Fitting a minibinder to an archaeal guanylyltransferase

An arginine stands at one edge of this binding site, a positive charge beside a surface made largely of leucines and other uncharged side chains. It belongs to the target, an archaeal 2-phospho-L-lactate guanylyltransferase, and the design set against it was a 63-residue minibinder. The structures and binding effects described here all came from prediction, and none was measured.

Target sequence: MVQAAVLLKLVDAKSRLAPFLSLAQRQTMVLYMLSHVLNVLEDVPTMILTRSFCALGTRSDEENINECIDMVRRSIDDDLVVVTSDLPFFNKEALQALTSEPETLAIGPSHNGGTSGLFIPRSIDFSPRFGRGSLERHRQQSVEKGHTMRLVDMPAFRDVDTWEDVEWIFENAPSSAIGRFLSGLAKRPITAF

Starting binder: MDLEEVLENLAKFVERNGGTLRIEFSEESKELAEFIVDFFRENGFKAELFKLKDGSYLVEIRK

Backbone model:
Amino acid sequence: MVQAAVLLKLVDAKSRLAPFLSLAQRQTMVLYMLSHVLNVLEDVPTMILTRSFCALGTRSDEENINECIDMVRRSIDDDLVVVTSDLPFFNKEALQALTSEPETLAIGPSHNGGTSGLFIPRSIDFSPRFGRGSLERHRQQSVEKGHTMRLVDMPAFRDVDTWEDVEWIFENAPSSAIGRFLSGLAKRPITAF
Amino acid sequence: MDLEEVLENLAKFVERNGGTLRIEFSEESKELAEFIVDFFRENGFKAELFKLKDGSYLVEIRK
């Protein structure tokens, strides 16, 4: 059986959008994308991982979340699929593609050299290393440990972090659910929190 | 879609998953965190707000 972990950073971590979106708009956007990813995972037992889930300390947020994933893997008896929360194009086809070979590592790359999705069979010795440049780190570990890793390169793994990403959506996917959400967000600002 | 509609979708997750929704907010977002706690309490969920050691806030929601 498969369990899912969704990686969630602090709601206002999209600070690079601050020149263009208010704090309330950024917070709503982050929550929107989280709700979308959770809806795609509706048939999979799912947990949300934050740094406070495992430990708060002197470690970087990156180190805390990776330790958290390792703790979860040690505590469950199932295969694990890990996804980030900022995937507005995530869908069931991508989830299926990650999990379709139940004994093989699979990775869904982001468009900026990161990892948007990672499937880790319970039987495989692998230590996730999410963070900047993580696609190559994950690939290198699979080679070092002698595991095949399937590359699941799909538009569904495109994340949203910068204003350039928002502009890309307006130019290339304006009638998508996220495109309509972003357009509506500007028309109905979430005020005064 | 506005914030309340987003929160209604998150409520579906809590109901079907039988688990806990945990969301962290920066120190500056206390008012949003409180709004979210109130929203879920008004809709029949158990919701709590915790201040963490680094000054951030944790909202925890369960059925």
């Amino acid at each position: 059986m498969v369990q899912a972990a969704v990686l969630l950073k602090l709601v206002d971590a999209k600070s690079r959008l601050a020149p263009f979106l208010s704090l309330a708009q950024r917070q709503t956007m982050v929550l929107y994308m989280l709700s979308h990813v959770l809806n795609v995972l509706e048939d999979v037992p799912t947990m949300i991982l934050t740094r406070s889930f495992c430990a708060l300390g002197t470690r970087s947020d990156e180190e805390n979340i990776n330790e958290c994933i390792d703790m979860v893997r040690r505590s469950i008896d199932d295969d694990l699929v890990v996804v980030t929360s900022d995937l507005p194009f995530f869908n069931k086809e991508a989830l299926q593609a990650l999990t379709s070979e139940p004994e093989t590592l699979a990775i869904g790359p982001s468009h900026n050299g990161g990892t948007s999705g990672l499937f880790i069979p319970r039987s495989i010795d692998f230590s996730p290393r999410f963070g900047r440049g993580s696609l190559e780190r994950h690939r290198q570990q699979s080679v070092e440990k002698g595991h095949t890793m399937r590359l699941v390169d799909m538009p569904a793994f495109r994340d949203v972090d910068t204003w350039e990403d928002v502009e890309w959506i307006f130019e290339n996917a304006p009638s998508s659910a996220i495109g309509r959400f972003l357009s509506g967000l500007a028309k109905r600002p979430i005020t005064a929190f | 879609m506005d914030l309340e509609e987003v929160l209604e979708n998150l409520a579906k997750f809590v109901e079907r998953n039988g688990g806990t929704l945990r969301i962290e907010f920066s120190e500056e977002s206390k008012e949003l965190a409180e709004f979210i706690v109130d929203f879920f309490r008004e809709n029949g969920f158990k919701a709590e707000l915790f201040k963490l050691k680094d000054g951030s806030y944790l909202v925890e929601i369960r059925k």

That arginine is the target's R51. In the starting model it formed salt bridges with the binder's E24 and D54. The binder's first helix laid V6, L10 and F13 across a mostly nonpolar stretch of the target that included L31, Y32, L34, L38 and I48. Its first strand ran beside the target's L10 and V11, and its second helix reached the target's Q27. Each trial mutated the best design so far, which I call the template, and was compared with it.

The first trial made M1A, and the prediction was that binding would be essentially untouched. The methionine at the binder's tip had rested on the target's Y32, while alanine found no lasting contact. Chain ends are often mobile, so that contact may have been worth little. The starting design remained the template.

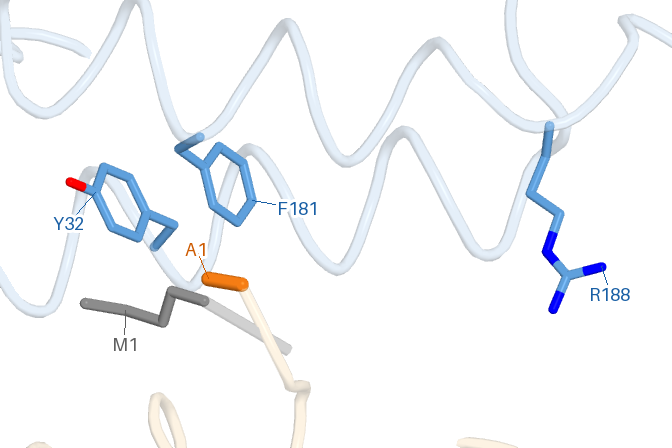
The M1A site near the target's Y32, F181 and R188, with the old side chain in gray, the new one in orange and target residues in blue. Here and below, any dashes link polar atoms that lie close in one sampled model; a bond that most other predictions lack is treated as absent in the text.

Trial 2, E24Q, came out far worse than the template in predicted binding. From the binder's first strand, E24 had packed against the target's L10 and T50, paired backbones with V11, hydrogen-bonded to T50 and S52, and formed its salt bridge with R51. Glutamine kept only a hydrogen bond to S52 and some packing on V11, and the binder's D54 also lost its bridge to R51. Since glutamine is nearly the same shape as glutamate, the charged carboxylate probably helped organize this polar corner.

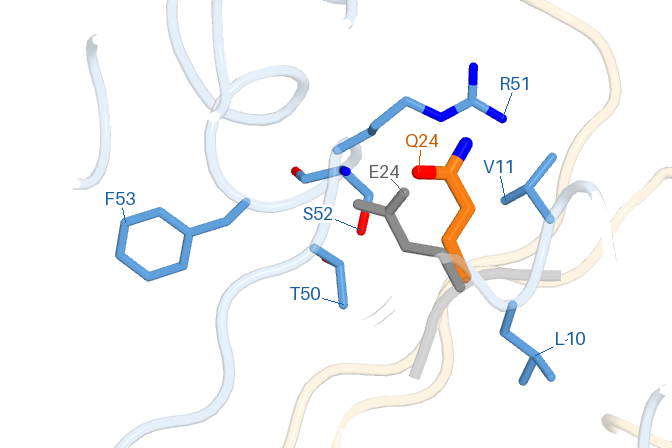
E24Q among the target's L10, V11, T50, R51, S52 and F53.

Bearing E24G in trial 3, the binder was predicted to hold the target much less strongly. Glycine merely grazed the target's L10, and the polar network at this position was gone. Farther off, the binder's R16 lost a hydrogen bond to the backbone of the target's L38. Glycine offers neither charge nor reach, and its flexibility may also have loosened the strand.

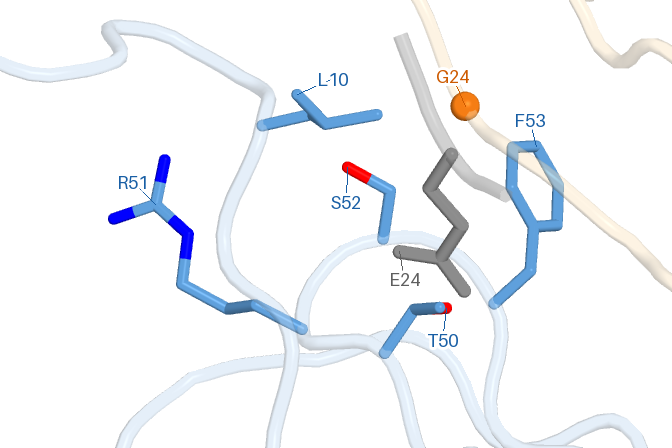
E24G beside the target's L10 and the stretch from T50 to F53.

With F35L in trial 4, the complex was expected to form about as readily as before. This position in the binder's second helix had no steady contact with the target as either phenylalanine or leucine, which fits the neutral result. The mutation was not kept.

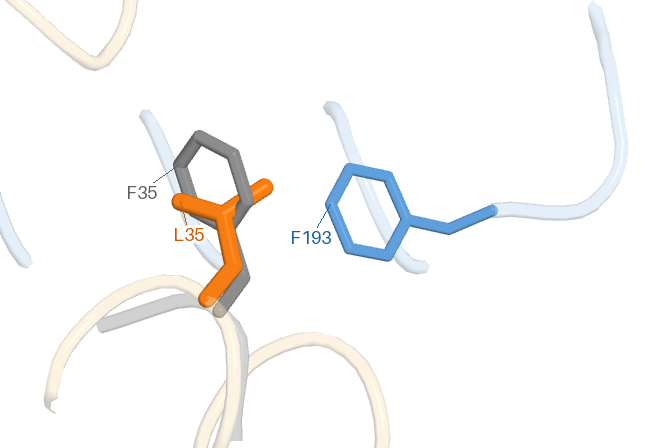
F35L, shown with the target's F193.

Trial 5 set F25L, I36L and D54H together against the template, and the predicted advantage went to the template by a wide margin. At binder position 25, on the first strand, packing shifted from the target's V11 to its L10. Position 36, in the second helix, gave up a faint touch on the target's L31. Histidine at loop position 54 could not replace the aspartate's salt bridge to R51, and the binder's S56 lost its hydrogen bond to that arginine too. Losing those partners of R51 is a plausible cause, but the three mutations cannot be judged separately.

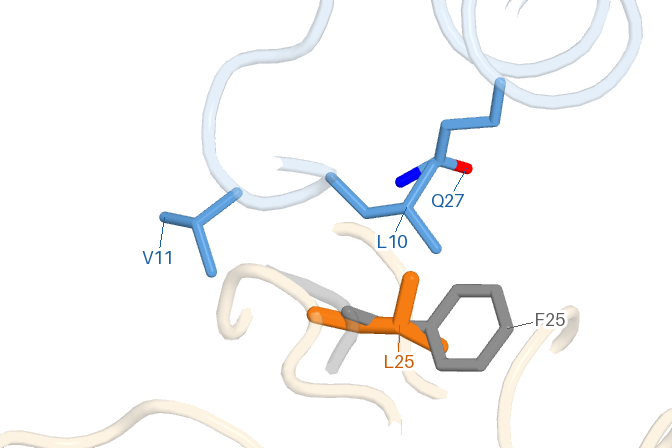
F25L near the target's L10, V11 and Q27.

Trial 6 made F25M alone, and the models indicated that binding would be compromised. The binder's phenylalanine had packed on the target's V11, whereas methionine only brushed V11 and Q27. Next door, the binder's E24 lost its hydrogen bond to the target's T50. A rigid ring may seat this end of the strand better than a flexible chain does.

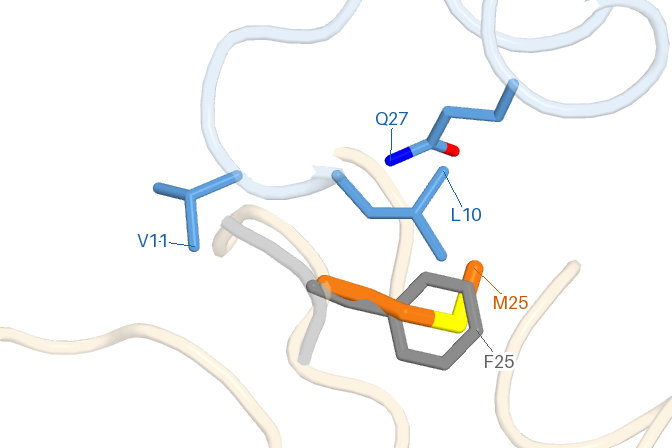
F25M facing the target's L10, V11 and Q27.

For trial 7, E24Y, the computed binding was worse than the template's. Tyrosine packed on the target's T50 but reproduced neither the hydrogen bonds nor the salt bridge of the glutamate, and the binder's I23 came away from the target's L8 and L31. The penalty was smaller than with glutamine or glycine, perhaps because the ring supplied some useful packing. Still, like them, it lacked the negative charge that suits a place beside R51.

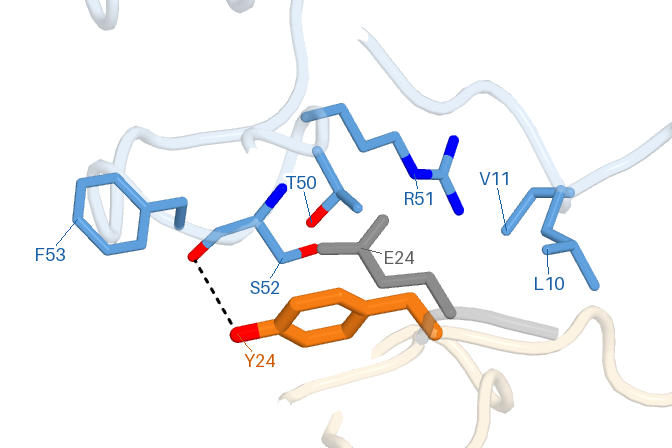
E24Y with the target's L10, V11, T50, R51, S52 and F53.

Carrying R22Y, E24I and S29E in trial 8, the binder was predicted to bind far more weakly. In the template, R22 on the first strand had leaned on the target's F53, E24 had held the polar corner, and S29 in the following loop had hydrogen-bonded to the target's Q27. The variant could not be placed reliably on the target, so its new contacts are unknown. Removing E24 had been costly on its own, but either of the other mutations could have contributed.

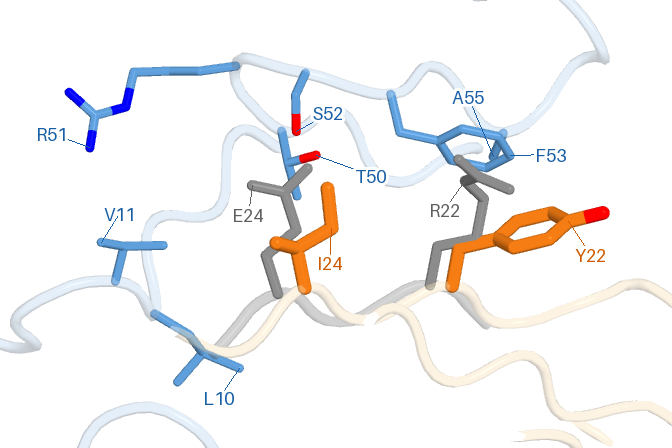
E24I and R22Y, drawn with the target's L10, V11, T50 to F53 and A55.

With E5F, F13L and F25I in trial 9, the modelled complex was expected to form much less readily. On the binder's first helix, the new F5 just reached the target's Y32, where glutamate had made no steady contact. Leucine at position 13 kept the target's L38 but exchanged T46 and I48 for S35 and N39. On the strand, isoleucine at 25 only skimmed the target's L10, V11 and Q27. Replacing two rings with smaller side chains may have left the interface underfilled, though no one mutation can be blamed. The starting design was still the template.

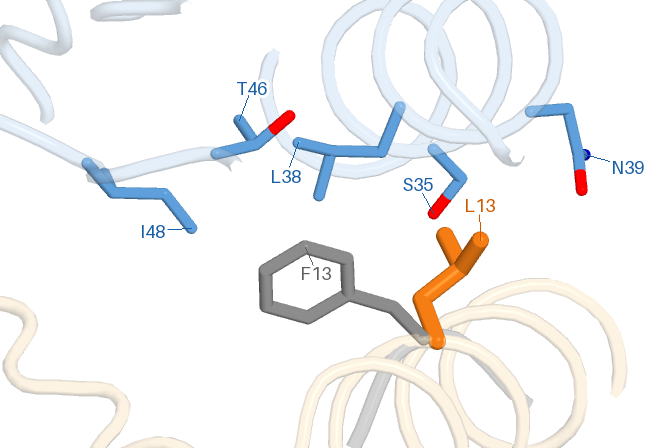
F13L among the target's S35, L38, N39, T46 and I48.

Trial 10 compared S26D with the template, and the predicted advantage lay with the variant. Serine, in the loop after the binder's first strand, had made only glancing contact with the target's L10 and D12. Aspartate packed against the target's V11 and L23 and hydrogen-bonded to Q27 and the backbone of D12. An acid near D12 might seem a poor match, but a carboxylate is a good acceptor for a backbone NH. The binder's E28 also no longer sat close to the like charge of D12. These gains apparently outweighed the loss of E24's hydrogen bond to the target's T50, and S26D was carried forward.

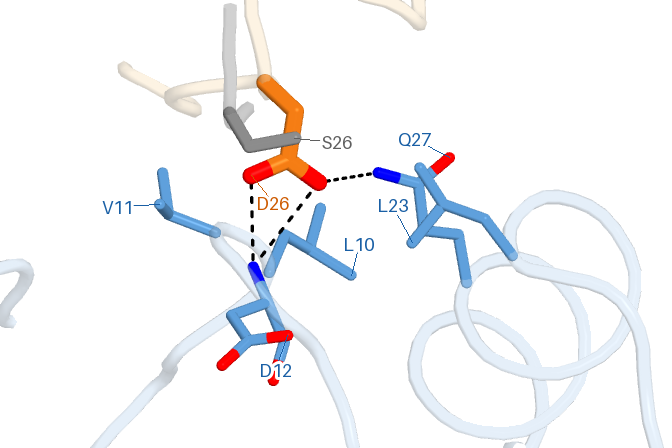
S26D with the target's L10, V11, D12, L23 and Q27.

Trial 11 added S29D, which was predicted to impair binding severely. The contacts explain little of this. Aspartate kept the serine's hydrogen bond to the target's Q27 and added packing there, while the binder's D26 lost touch with the target's L23. One possibility is that another acid, so near the binder's D26 and E28, strained the loop. Serine stayed.

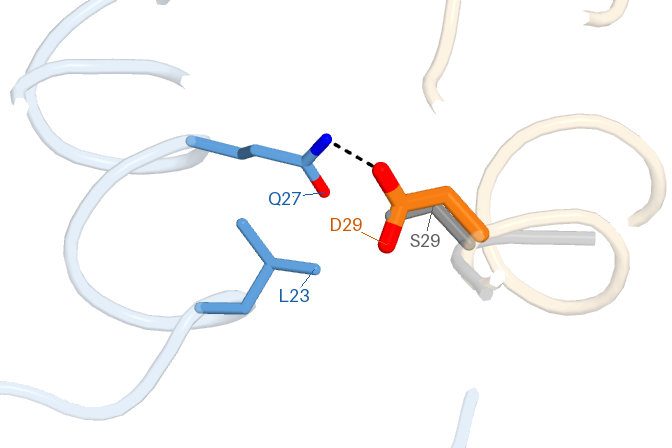
S29D near the target's L23 and Q27.

Trial 12, L32Y, scored better than the template for predicted binding. Leucine in the binder's second helix had packed on the target's Q27 and F193. Tyrosine kept those contacts, extended to A24 and L31, and hydrogen-bonded to both the side chain and the backbone of T28. The binder's L3 also settled against T28. This part of the target mixes nonpolar surface with polar groups, which probably suits a ring tipped with a hydroxyl. The template now carried S26D and L32Y.

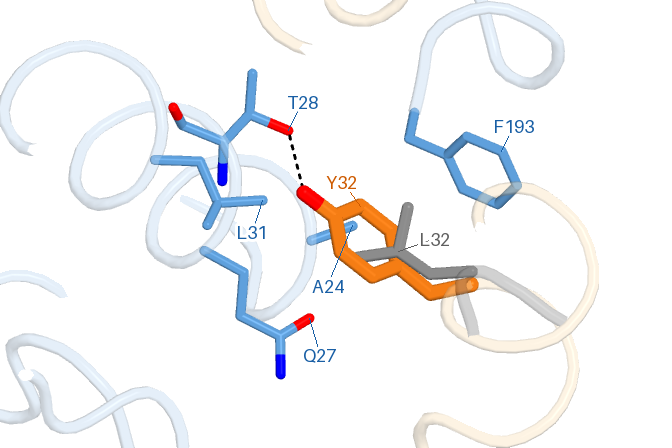
L32Y against the target's A24, Q27, T28, L31 and F193.

Bearing V6I, F13W and N17Q in trial 13, the binder was predicted to bind more strongly. All three enlarged side chains on its first helix. Isoleucine kept valine's contacts with the target's L31 and Y32 and added F181. Tryptophan covered the same L38, T46 and I48 as phenylalanine had. Asparagine was by then scarcely touching the target's T46, but the longer glutamine hydrogen-bonded to the backbone of V44 and T46 and packed on P45 and T46. A few contacts elsewhere lapsed, including the binder's L21 with the target's I48. Better filling and longer reach are reasonable explanations, although the credit belongs to the set. All three joined the template.

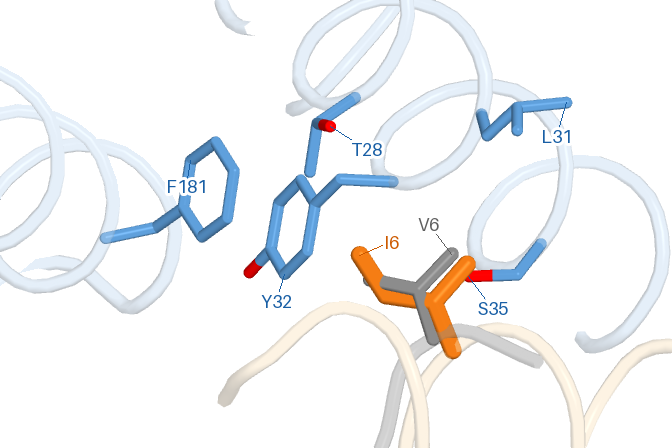
V6I among the target's T28, L31, Y32, S35 and F181.

With D2T in trial 14, the complex was expected to form about as readily as the template's. Aspartate near the start of the binder had no stable partner on the target, and threonine barely reached R188. The position seemed to lie at the fringe of the interface, and the template was unchanged.

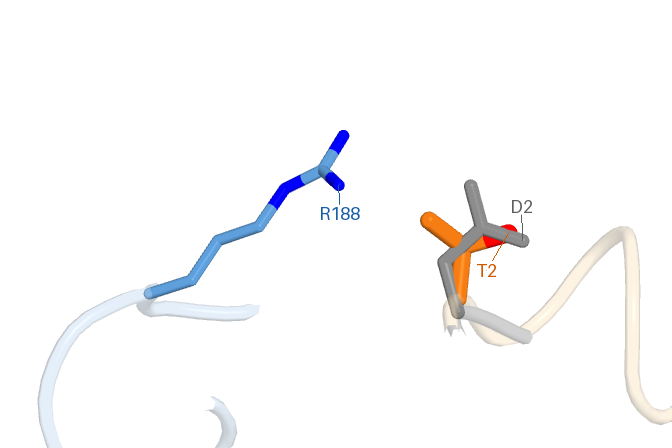
D2T beside the target's R188.

Trial 15 matched S56T against the template, and the prediction was roughly a tie. Serine in the binder's third strand had only lightly touched the target's R51, while threonine packed on V11. The binder's E24 regained its hydrogen bond to the target's T50 but lost its salt bridge to R51. The changes may have offset each other, which suggests that the glutamate's value rested on more than that bridge. S56T was not kept.

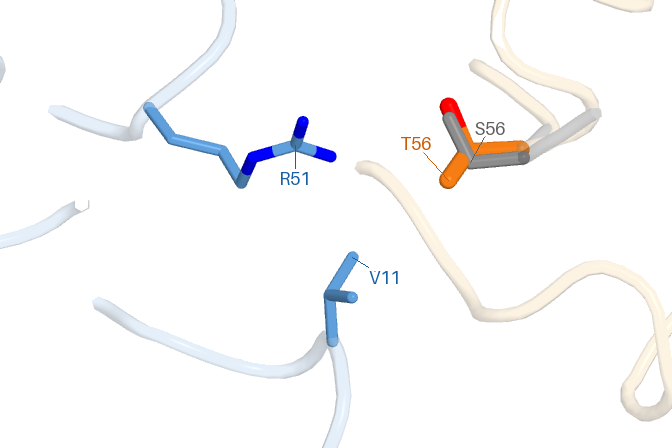
S56T with the target's V11 and R51.

The best design overall was the one from trial 13, carrying V6I, F13W, N17Q, S26D and L32Y. Its predicted binding was far better than that of the starting design, and its interface was modelled with confidence.

Final binder: MDLEEILENLAKWVERQGGTLRIEFDEESKEYAEFIVDFFRENGFKAELFKLKDGSYLVEIRK

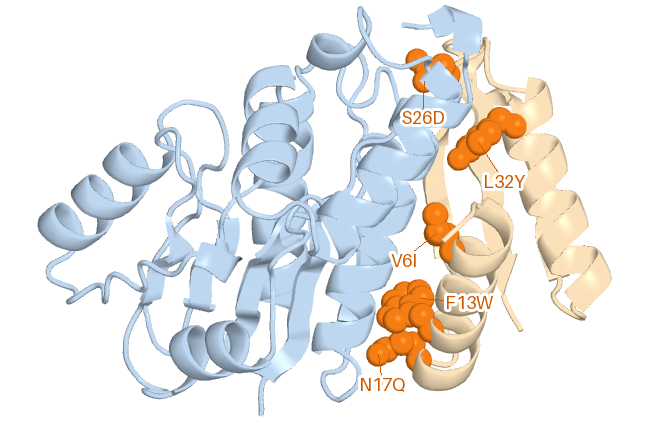
The final complex, with the target in pale blue, the binder in pale orange and the side chains that differ from the start as orange spheres.

For this target, the predictions favor a binder whose first helix fills the nonpolar stretch from the target's L31 to I48. That meant isoleucine at binder position 6, leucine at 10 and a large aromatic at 13, with glutamine at 17 reaching the target's backbone, though positions 6, 13 and 17 were improved only as a group. Along the strand, they favor a nonpolar residue at 23, glutamate at 24 facing the target's R51 and S52, and phenylalanine at 25 beside its L10 and V11. The binder's D54 supplied another partner for R51. Beyond the strand, they favor aspartate at 26 for the target's D12 backbone and Q27, a small neutral serine at 29, and tyrosine at 32 for the surface around the target's T28.

The changes to avoid, by the same predictions, are replacing the binder's E24 with an uncharged residue, trading the F25 ring for an aliphatic chain, and putting aspartate at 29 alongside D26. The substitutions tried at binder positions 1, 2, 35 and 56 made little predicted difference.